Engineer: An isoleucine on one of the target's strands sits where the nanobody's CDR2 and CDR3 meet. The target is UPF0102 protein SAMN05216323_106718 from Bacteroidota, or possibly one domain of it.

Target sequence: MDARFELGKVGEAKALEFLVANHFEILETNWLHGHKELDIVARKDGLIHVVEVKTRASAYHEEPKEAVNRRKQKNIVEAADAFIVKHKLLEEVQFDIVSIVIEPVTGKMELEYIPDAFYPGL

Starting nanobody: QVQLQESGGGLVQAGGSLRLSCAASEHIDDSYTLGWFRQAPGKEREFVAAILLIVDATYYADSVKGRFTISRDNAKRTQYLQMSSLKPEDTAVYYCAAGSRVSFPRRPESYDYWGQGTQVTVSS

Backbone model:
Amino acid sequence: MDARFELGKVGEAKALEFLVANHFEILETNWLHGHKELDIVARKDGLIHVVEVKTRASAYHEEPKEAVNRRKQKNIVEAADAFIVKHKLLEEVQFDIVSIVIEPVTGKMELEYIPDAFYPGL
Amino acid sequence: QVQLQESGGGLVQAGGSLRLSCAASEHIDDSYTLGWFRQAPGKEREFVAAILLIVDATYYADSVKGRFTISRDNAKRTQYLQMSSLKPEDTAVYYCAAGSRVSFPRRPESYDYWGQGTQVTVSS
């Protein structure tokens, strides 16, 4: 099994734990629309949260909170729009990032939740 | 592939308790969502409870919150619905369900596998 694949699955599980602990209702995970993917879709306080999970083994190789580039942001926004239409959701959508850095030797994880991390274009 | 079978239904007095069981034909891993739904005569099938196994998060319909508890055993082949403070309006056929991922746990169309149902009748 690819180590990066396992790392991604661990990060997604950790993000789900965080969201549940913070009273988010989980609506969807790993939703595919064409070649685009939504990692987690959740509901809290009248909003739909589209949460991108970014997991890395070391902060050494990554940009800060902006590891989701503009091309990826556009793909997420397009997939979120399709999701909203398909499920006939009426709530406003907020795009969040959960960033997880895992120390490769100890397995210790640091989680940063970045609410409202980017906006769809007008 | 996954076959589900409910048991534990029956007749019970209002205010009483009942535990429904749902046995799976094979092991269900943590990617699954397990749910319970019910259908009274002349009504649509409605959500009762669900558990997301990956994080052990539980969801309940407002009508049963505080009275019903969904759980599973350590072998992960059986899920349970513990029902307490039963009311006549809880009378229905109860179905267990399993979905292979987390997708709208309150919606019946999100579940891939269904049991055949067990009757629960609550007398006044």
């Amino acid at each position: 099994m690819d180590a990066r694949f396992e790392l991604g699955k661990v990060g997604e599980a950790k993000a789900l734990e965080f969201l549940v602990a913070n009273h988010f209702e989980i609506l969807e995970t790993n939703w595919l629309h064409g070649h685009k993917e939504l990692d987690i879709v959740a509901r809290k306080d009248g909003l739909i949260h589209v949460v991108e999970v970014k997991t890395r083994a070391s902060a050494y190789h990554e940009e800060p909170k902006e590891a989701v580039n503009r091309r990826k942001q556009k793909n997420i926004v397009e997939a979120a729009d399709a999701f909203i239409v398909k499920h006939k959701l009426l709530e406003e959508v907020q795009f969040d990032i959960v960033s997880i850095v895992i120390e490769p030797v100890t397995g210790k994880m640091e989680l940063e939740y970045i609410p409202d991390a980017f906006y769809p274009g007008l | 592939q996954v076959q589900l079978q409910e048991s534990g239904g029956g007749l019970v007095q209002a205010g009483g308790s009942l535990r429904l069981s749902c046995a799976a034909s094979e092991h269900i891993d943590d990617s699954y969502t397990l749910g319970w739904f019910r259908q009274a005569p002349g009504k649509e099938r409605e959500f009762v409870a669900a558990i997301l196994l990956i994080v052990d998060a539980t969801y309940y319909a407002d009508s049963v919150k505080g009275r019903f508890t969904i759980s599973r055993d350590n072998a992960k082949r059986t899920q349970y619905l513990q029902m307490s403070s039963l009311k006549p309006e809880d009378t229905a056929v109860y179905y267990c369900a399993a979905g292979s991922r987390v997708s709208f746990p309150r919606r019946p169309e999100s579940y891939d596998y269904w049991g055949q149902g067990t009757q629960v009748t609550v007398s006044s």

What surrounds that isoleucine?

Analyst: It is I26, numbering each chain sequentially with no antibody scheme. Its strand runs from E25 to T29, with helical residues L16, E17, V20, F83 and H87 nearby. Every structure and binding outcome here comes from computation, with nothing measured. Each mutant is compared with the reference, the best design so far.

Engineer: Does V102->P in the binder's CDR3 help or hurt?

Analyst: It hurts predicted binding badly. V102 rests against the target's I26 and T29 and forms a backbone hydrogen bond with T29, whereas the mutant has no reliable pose. Proline lacks an amide hydrogen and restricts the backbone, so it probably disrupts that pairing.

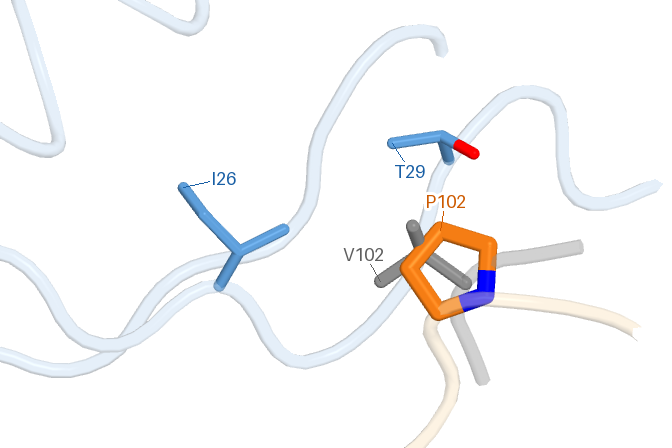
V102->P beside I26 and T29, with the old side chain gray, the new one orange and target residues blue. Only one of the repeated predictions is pictured each time, with dashes for its possible hydrogen bonds; the text follows the consensus of the predictions, so the two can differ.

Engineer: True or false: with S103->G next door, the binder no longer binds as well as the reference.

Analyst: True, it is predicted to bind far less well. S103 hydrogen-bonds to the target's E28, and with glycine the complex becomes uncertain. Losing the hydroxyl and loosening the loop could both contribute.

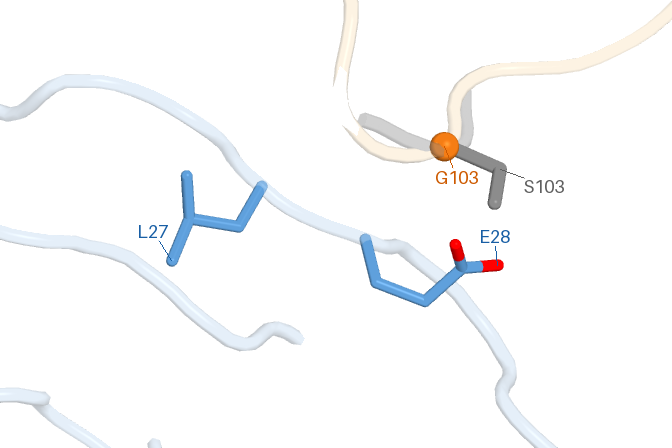
S103->G near the target's L27 and E28.

Engineer: Does V102->R leave binding unchanged?

Analyst: No, predicted binding drops sharply. Valine's contacts with I26 and T29 give way to no dependable arrangement. Arginine can still make backbone hydrogen bonds, so the likely trouble is a long, charged side chain where a compact, nonpolar one fits.

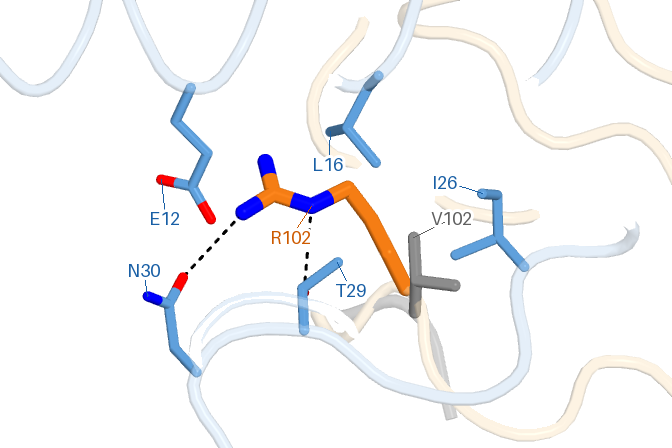
V102->R with the target's I26, T29 and surrounding residues.

Engineer: How does R106->S, further along CDR3, stack up against the reference?

Analyst: Behind it in the prediction. R106 forms a salt bridge with the target's E25, while the short, neutral serine finds no lasting partner. The bridge may contribute, though one swap cannot separate its loss from serine's own effect on the loop.

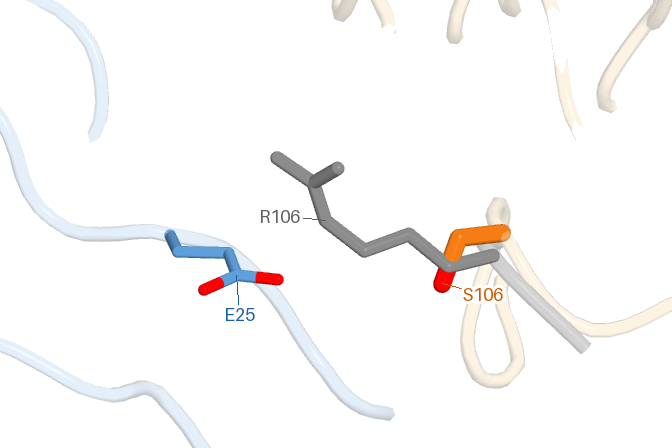
R106->S opposite the target's E25.

Engineer: Does F104->K help or hurt?

Analyst: It hurts, with a large predicted loss. The binder's F104 pairs its backbone with the target's L27 and sets its ring against L27, F83, H87 and L89. The lysine mutant cannot be placed with confidence. A charge is presumably costly in this mostly hydrophobic patch.

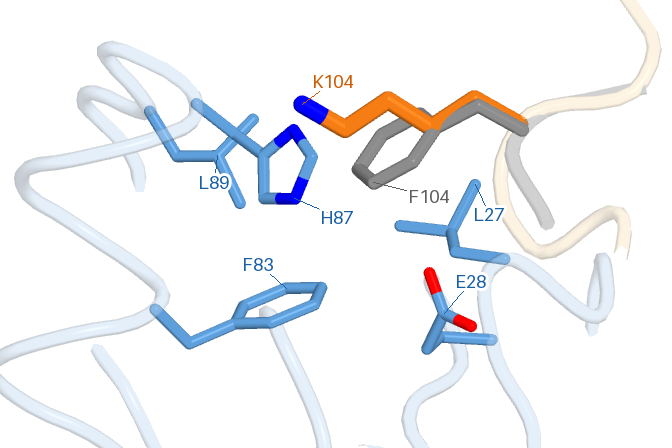
F104->K overlaid on the reference pose, near the target's L27, F83, H87 and L89.

Engineer: True or false: V55->L + F104->P weakens binding relative to the reference.

Analyst: True, and greatly so in the model. V55, in CDR2, lies against the target's L16 and E17, but no convincing pose remains to show what leucine does there. Proline could break position 104's backbone bond with L27, although the blame cannot be assigned to either swap alone.

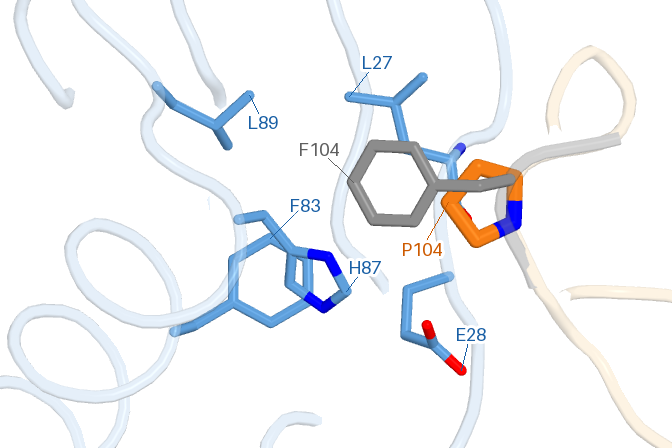
F104->P overlaid on the reference pose, near the target's L27, F83, H87 and L89.

Engineer: Is binding unchanged by Y59->R in CDR2?

Analyst: No, it is expected to fall steeply. Y59 leans on the target's E25 and hydrogen-bonds to the backbone of I26. Arginine might seem a natural partner for glutamate, yet it yields no trustworthy complex. It probably cannot reproduce a rigid ring holding a hydroxyl in place.

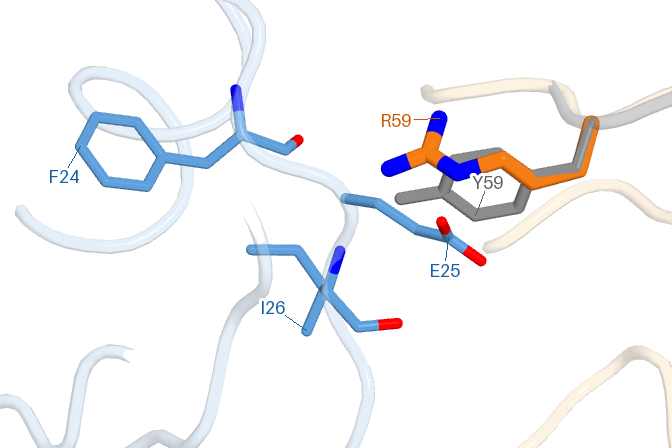
Y59->R overlaid on the reference pose, beside the target's F24, E25 and I26.

Engineer: How does L52->P compare with the reference?

Analyst: Far behind on computed binding. The binder's L52 touches the target's I26, and with proline the docking is unresolved. Proline likely gives up that hydrophobic contact and may also distort the start of CDR2.

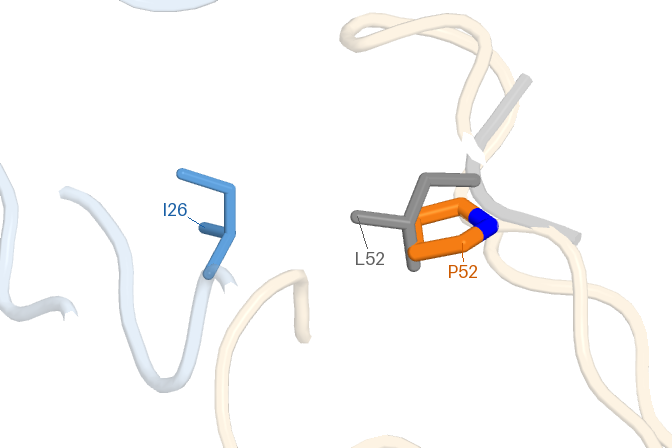
L52->P overlaid on the reference pose, next to the target's I26.

Engineer: Does R101->G in CDR3 help or hurt?

Analyst: It helps predicted binding, and this mutant becomes the reference. R101 makes a salt bridge with the target's E28, while glycine has no persistent contact, so the contacts do not explain the gain. Perhaps glycine lets the loop settle more comfortably against the strand.

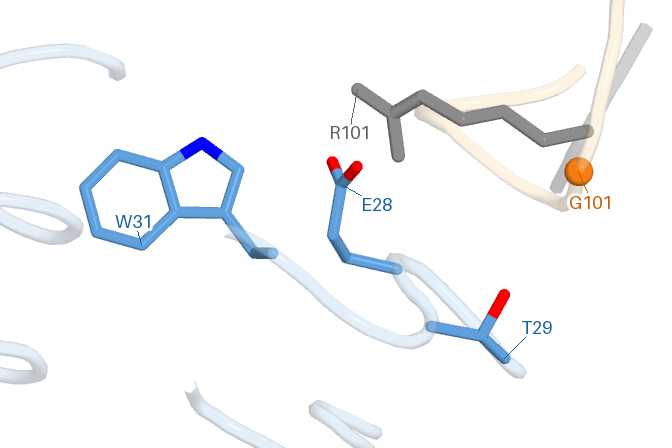
R101->G near the target's E28, T29 and W31.

Engineer: True or false: adding Y59->F leaves the binder weaker than this reference.

Analyst: True, it is predicted to bind less well. Phenylalanine keeps the ring but lacks the hydroxyl. The hydrogen bond to the target's I26 backbone disappears, and the ring only grazes E25 and I26. That suggests the hydroxyl both makes the bond and helps seat the ring.

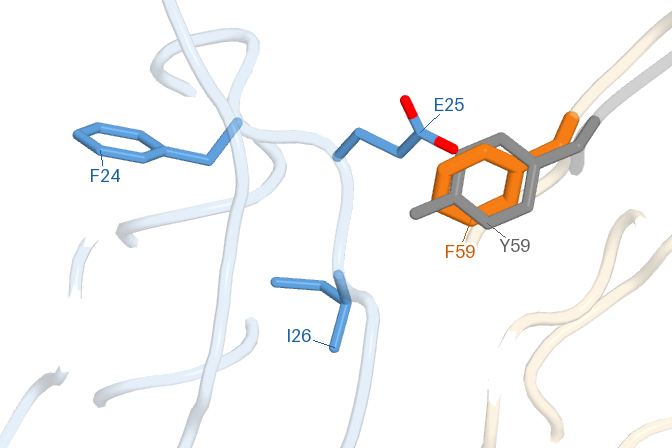
Y59->F beside the target's F24, E25 and I26.

Engineer: Does L52->F leave binding where it is?

Analyst: No, computed binding goes down a long way. Leucine's contact with the target's I26 is replaced by an uncertain pose. Both side chains are hydrophobic, so shape seems to matter here, and the ring may be too bulky.

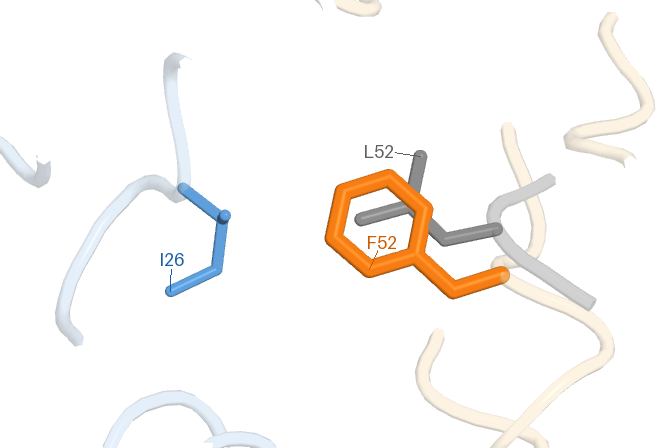
L52->F next to the target's I26.

Engineer: Where does L52->I + V55->N stand against the reference?

Analyst: Far behind it, as modelled. In the reference, L52 meets I26 and V55 meets L16 and E17, but this mutant has no credible placement. Isoleucine branches closer to the backbone, and asparagine brings a polar group toward the target's L16. Either or both could be responsible.

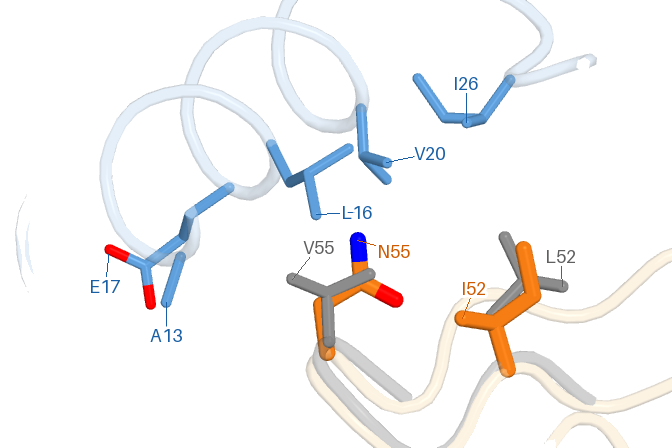
L52->I + V55->N overlaid on the reference pose, near the target's L16, E17, V20 and I26.

Engineer: Does R106->N help or hurt?

Analyst: Neither. Predicted binding is about the same, and the reference keeps arginine. Like serine, asparagine loses the salt bridge to E25 and makes no stable contact, so the bridge looks dispensable here. The contacts do not say why serine fares worse, and that comparison also predates R101->G.

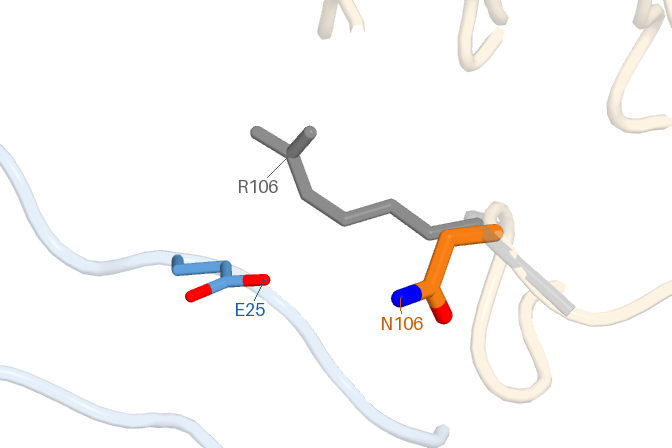
R106->N opposite the target's E25.

Engineer: True or false: with S103->F + F104->Y, the binder falls short of the reference.

Analyst: True, by a wide predicted margin, and no firm pose emerges. One swap replaces the hydroxyl that bonds to E28 with a large ring. The other adds a hydroxyl to the ring facing L27, F83, H87 and L89. Crowding is plausible at either position, but their effects cannot be separated.

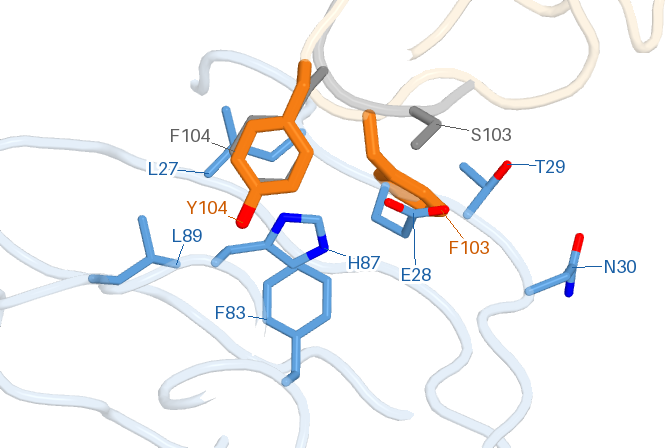
S103->F + F104->Y overlaid on the reference pose, near the target's L27, E28, F83, H87 and L89.

Engineer: Does V102->I + F104->L leave binding unchanged?

Analyst: No, predicted binding goes up, and both swaps enter the reference. I102 keeps valine's contacts with I26 and T29, including the backbone bond. L104 keeps the backbone bond to L27, but its side chain now rests only on H87.

Elsewhere, the binder's P105 gains contact with L27 and V55 with V20, while I54 leaves L16. The binder's R107 moves its hydrogen bond from H87's side chain to its backbone. The interface seems to reseat favorably, though neither swap can take the credit alone.

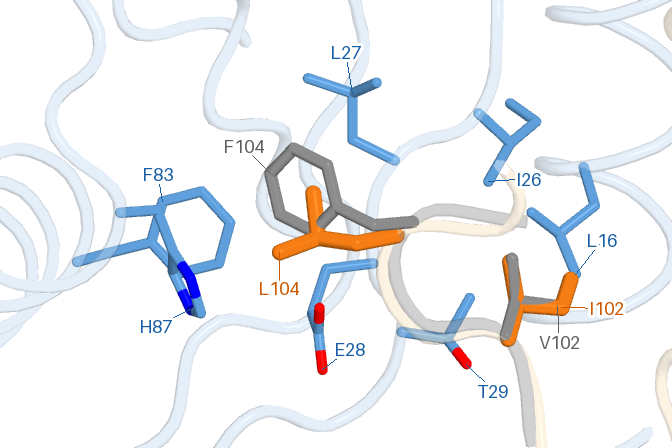
V102->I + F104->L among the target's I26, L27, T29, F83 and H87.

Engineer: How does L104->M stack up against that reference?

Analyst: Ahead of it on predicted binding, so methionine is carried forward. It makes the same backbone bond to the target's L27 and the same contact with H87, so the contacts alone offer no explanation. Its flexible, unbranched chain may fit the surface more easily.

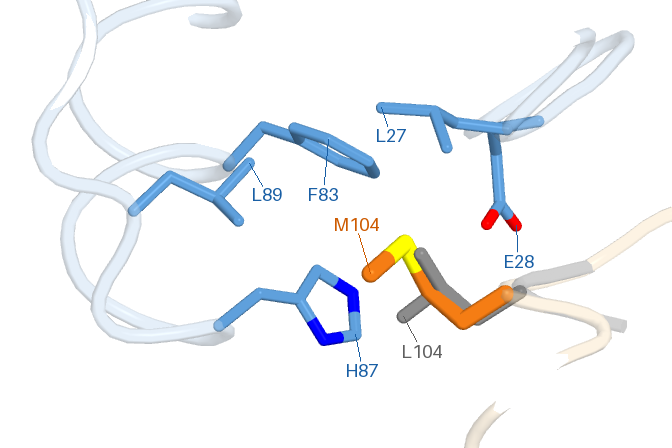
L104->M near the target's L27, F83, H87 and L89.

Engineer: Does S103->N help or hurt?

Analyst: It hurts in the prediction. Asparagine touches the target's E28 but loses serine's hydrogen bond to it. The binder's M104 gains a backbone hydrogen bond to E28, apparently without making up the difference. Serine's short reach seems better matched to this spot.

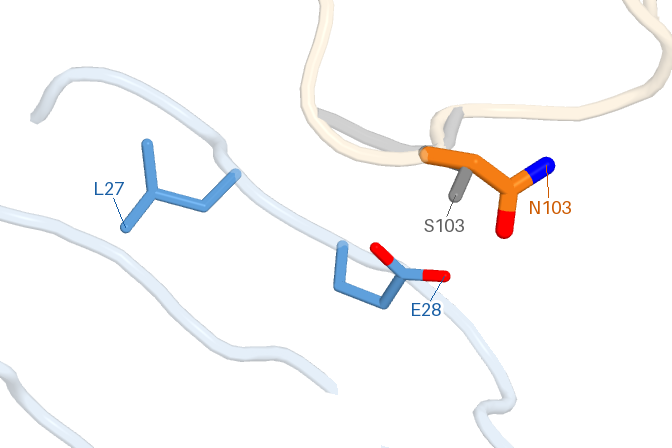
S103->N beside the target's L27 and E28.

Engineer: True or false: I102->F + S103->H binds less well than the reference.

Analyst: True, the predicted loss is large. F102 retains the backbone bond and side-chain contact with T29 but loses I26, and the binder's V55 loses V20. H103 both touches and hydrogen-bonds to E28, and M104 adds a backbone bond to it. The larger rings may disturb hydrophobic packing despite those bonds, but neither swap is tested alone.

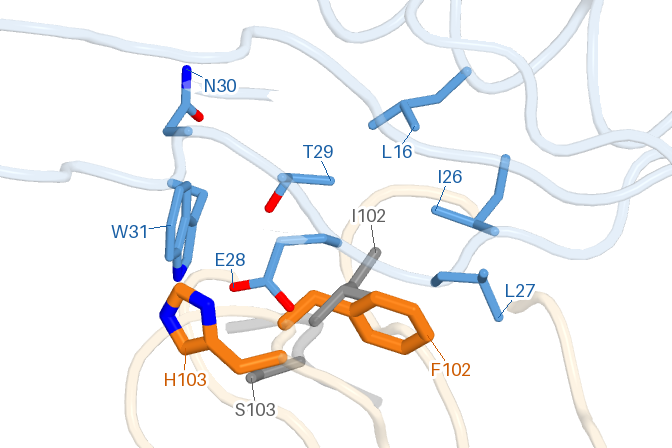
I102->F + S103->H along the target's I26, L27, E28 and T29.

Engineer: Which design comes out best overall?

Analyst: The one carrying R101->G + V102->I + F104->M. Its predicted binding is far better than the starting nanobody's, and its interface is modelled with confidence.

Final sequence: QVQLQESGGGLVQAGGSLRLSCAASEHIDDSYTLGWFRQAPGKEREFVAAILLIVDATYYADSVKGRFTISRDNAKRTQYLQMSSLKPEDTAVYYCAAGSGISMPRRPESYDYWGQGTQVTVSS

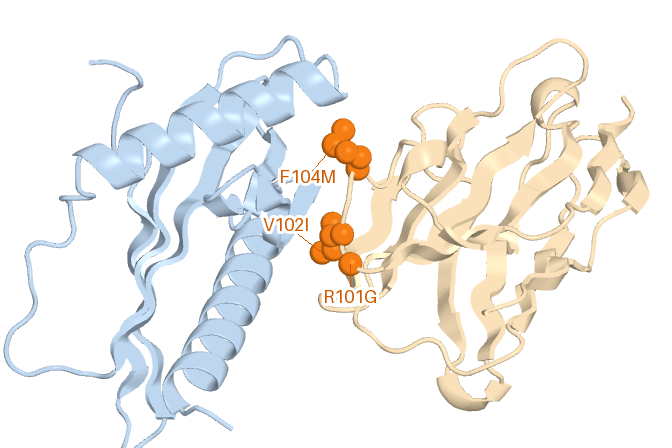
The whole final complex, with the target pale blue, the binder pale orange and the side chains that differ from the start shown as orange spheres.

Engineer: So what does this target want from a binder?

Analyst: The predictions favor a CDR3 that pairs its backbone with the target's strand, through binder position 102 to T29 and position 104 to L27. They favor a branched aliphatic residue at 102 against I26, a small serine at 103 bonding to E28, and a flexible hydrophobe such as methionine at 104 against H87. In CDR2, they favor leucine at 52 on I26 and tyrosine at 59, whose hydroxyl reaches the I26 backbone. V55 covers L16, E17 and V20, though it is never varied alone.

Salt bridges appear less important: glycine beats arginine at 101, and asparagine roughly matches it at 106. The predictions argue against proline at 52 or 102, positive charges at 59, 102 or 104, an aromatic ring at 52, and replacing serine at 103. Bulky rings at 102 and 103 also look unfavorable, though that evidence comes only from combined swaps.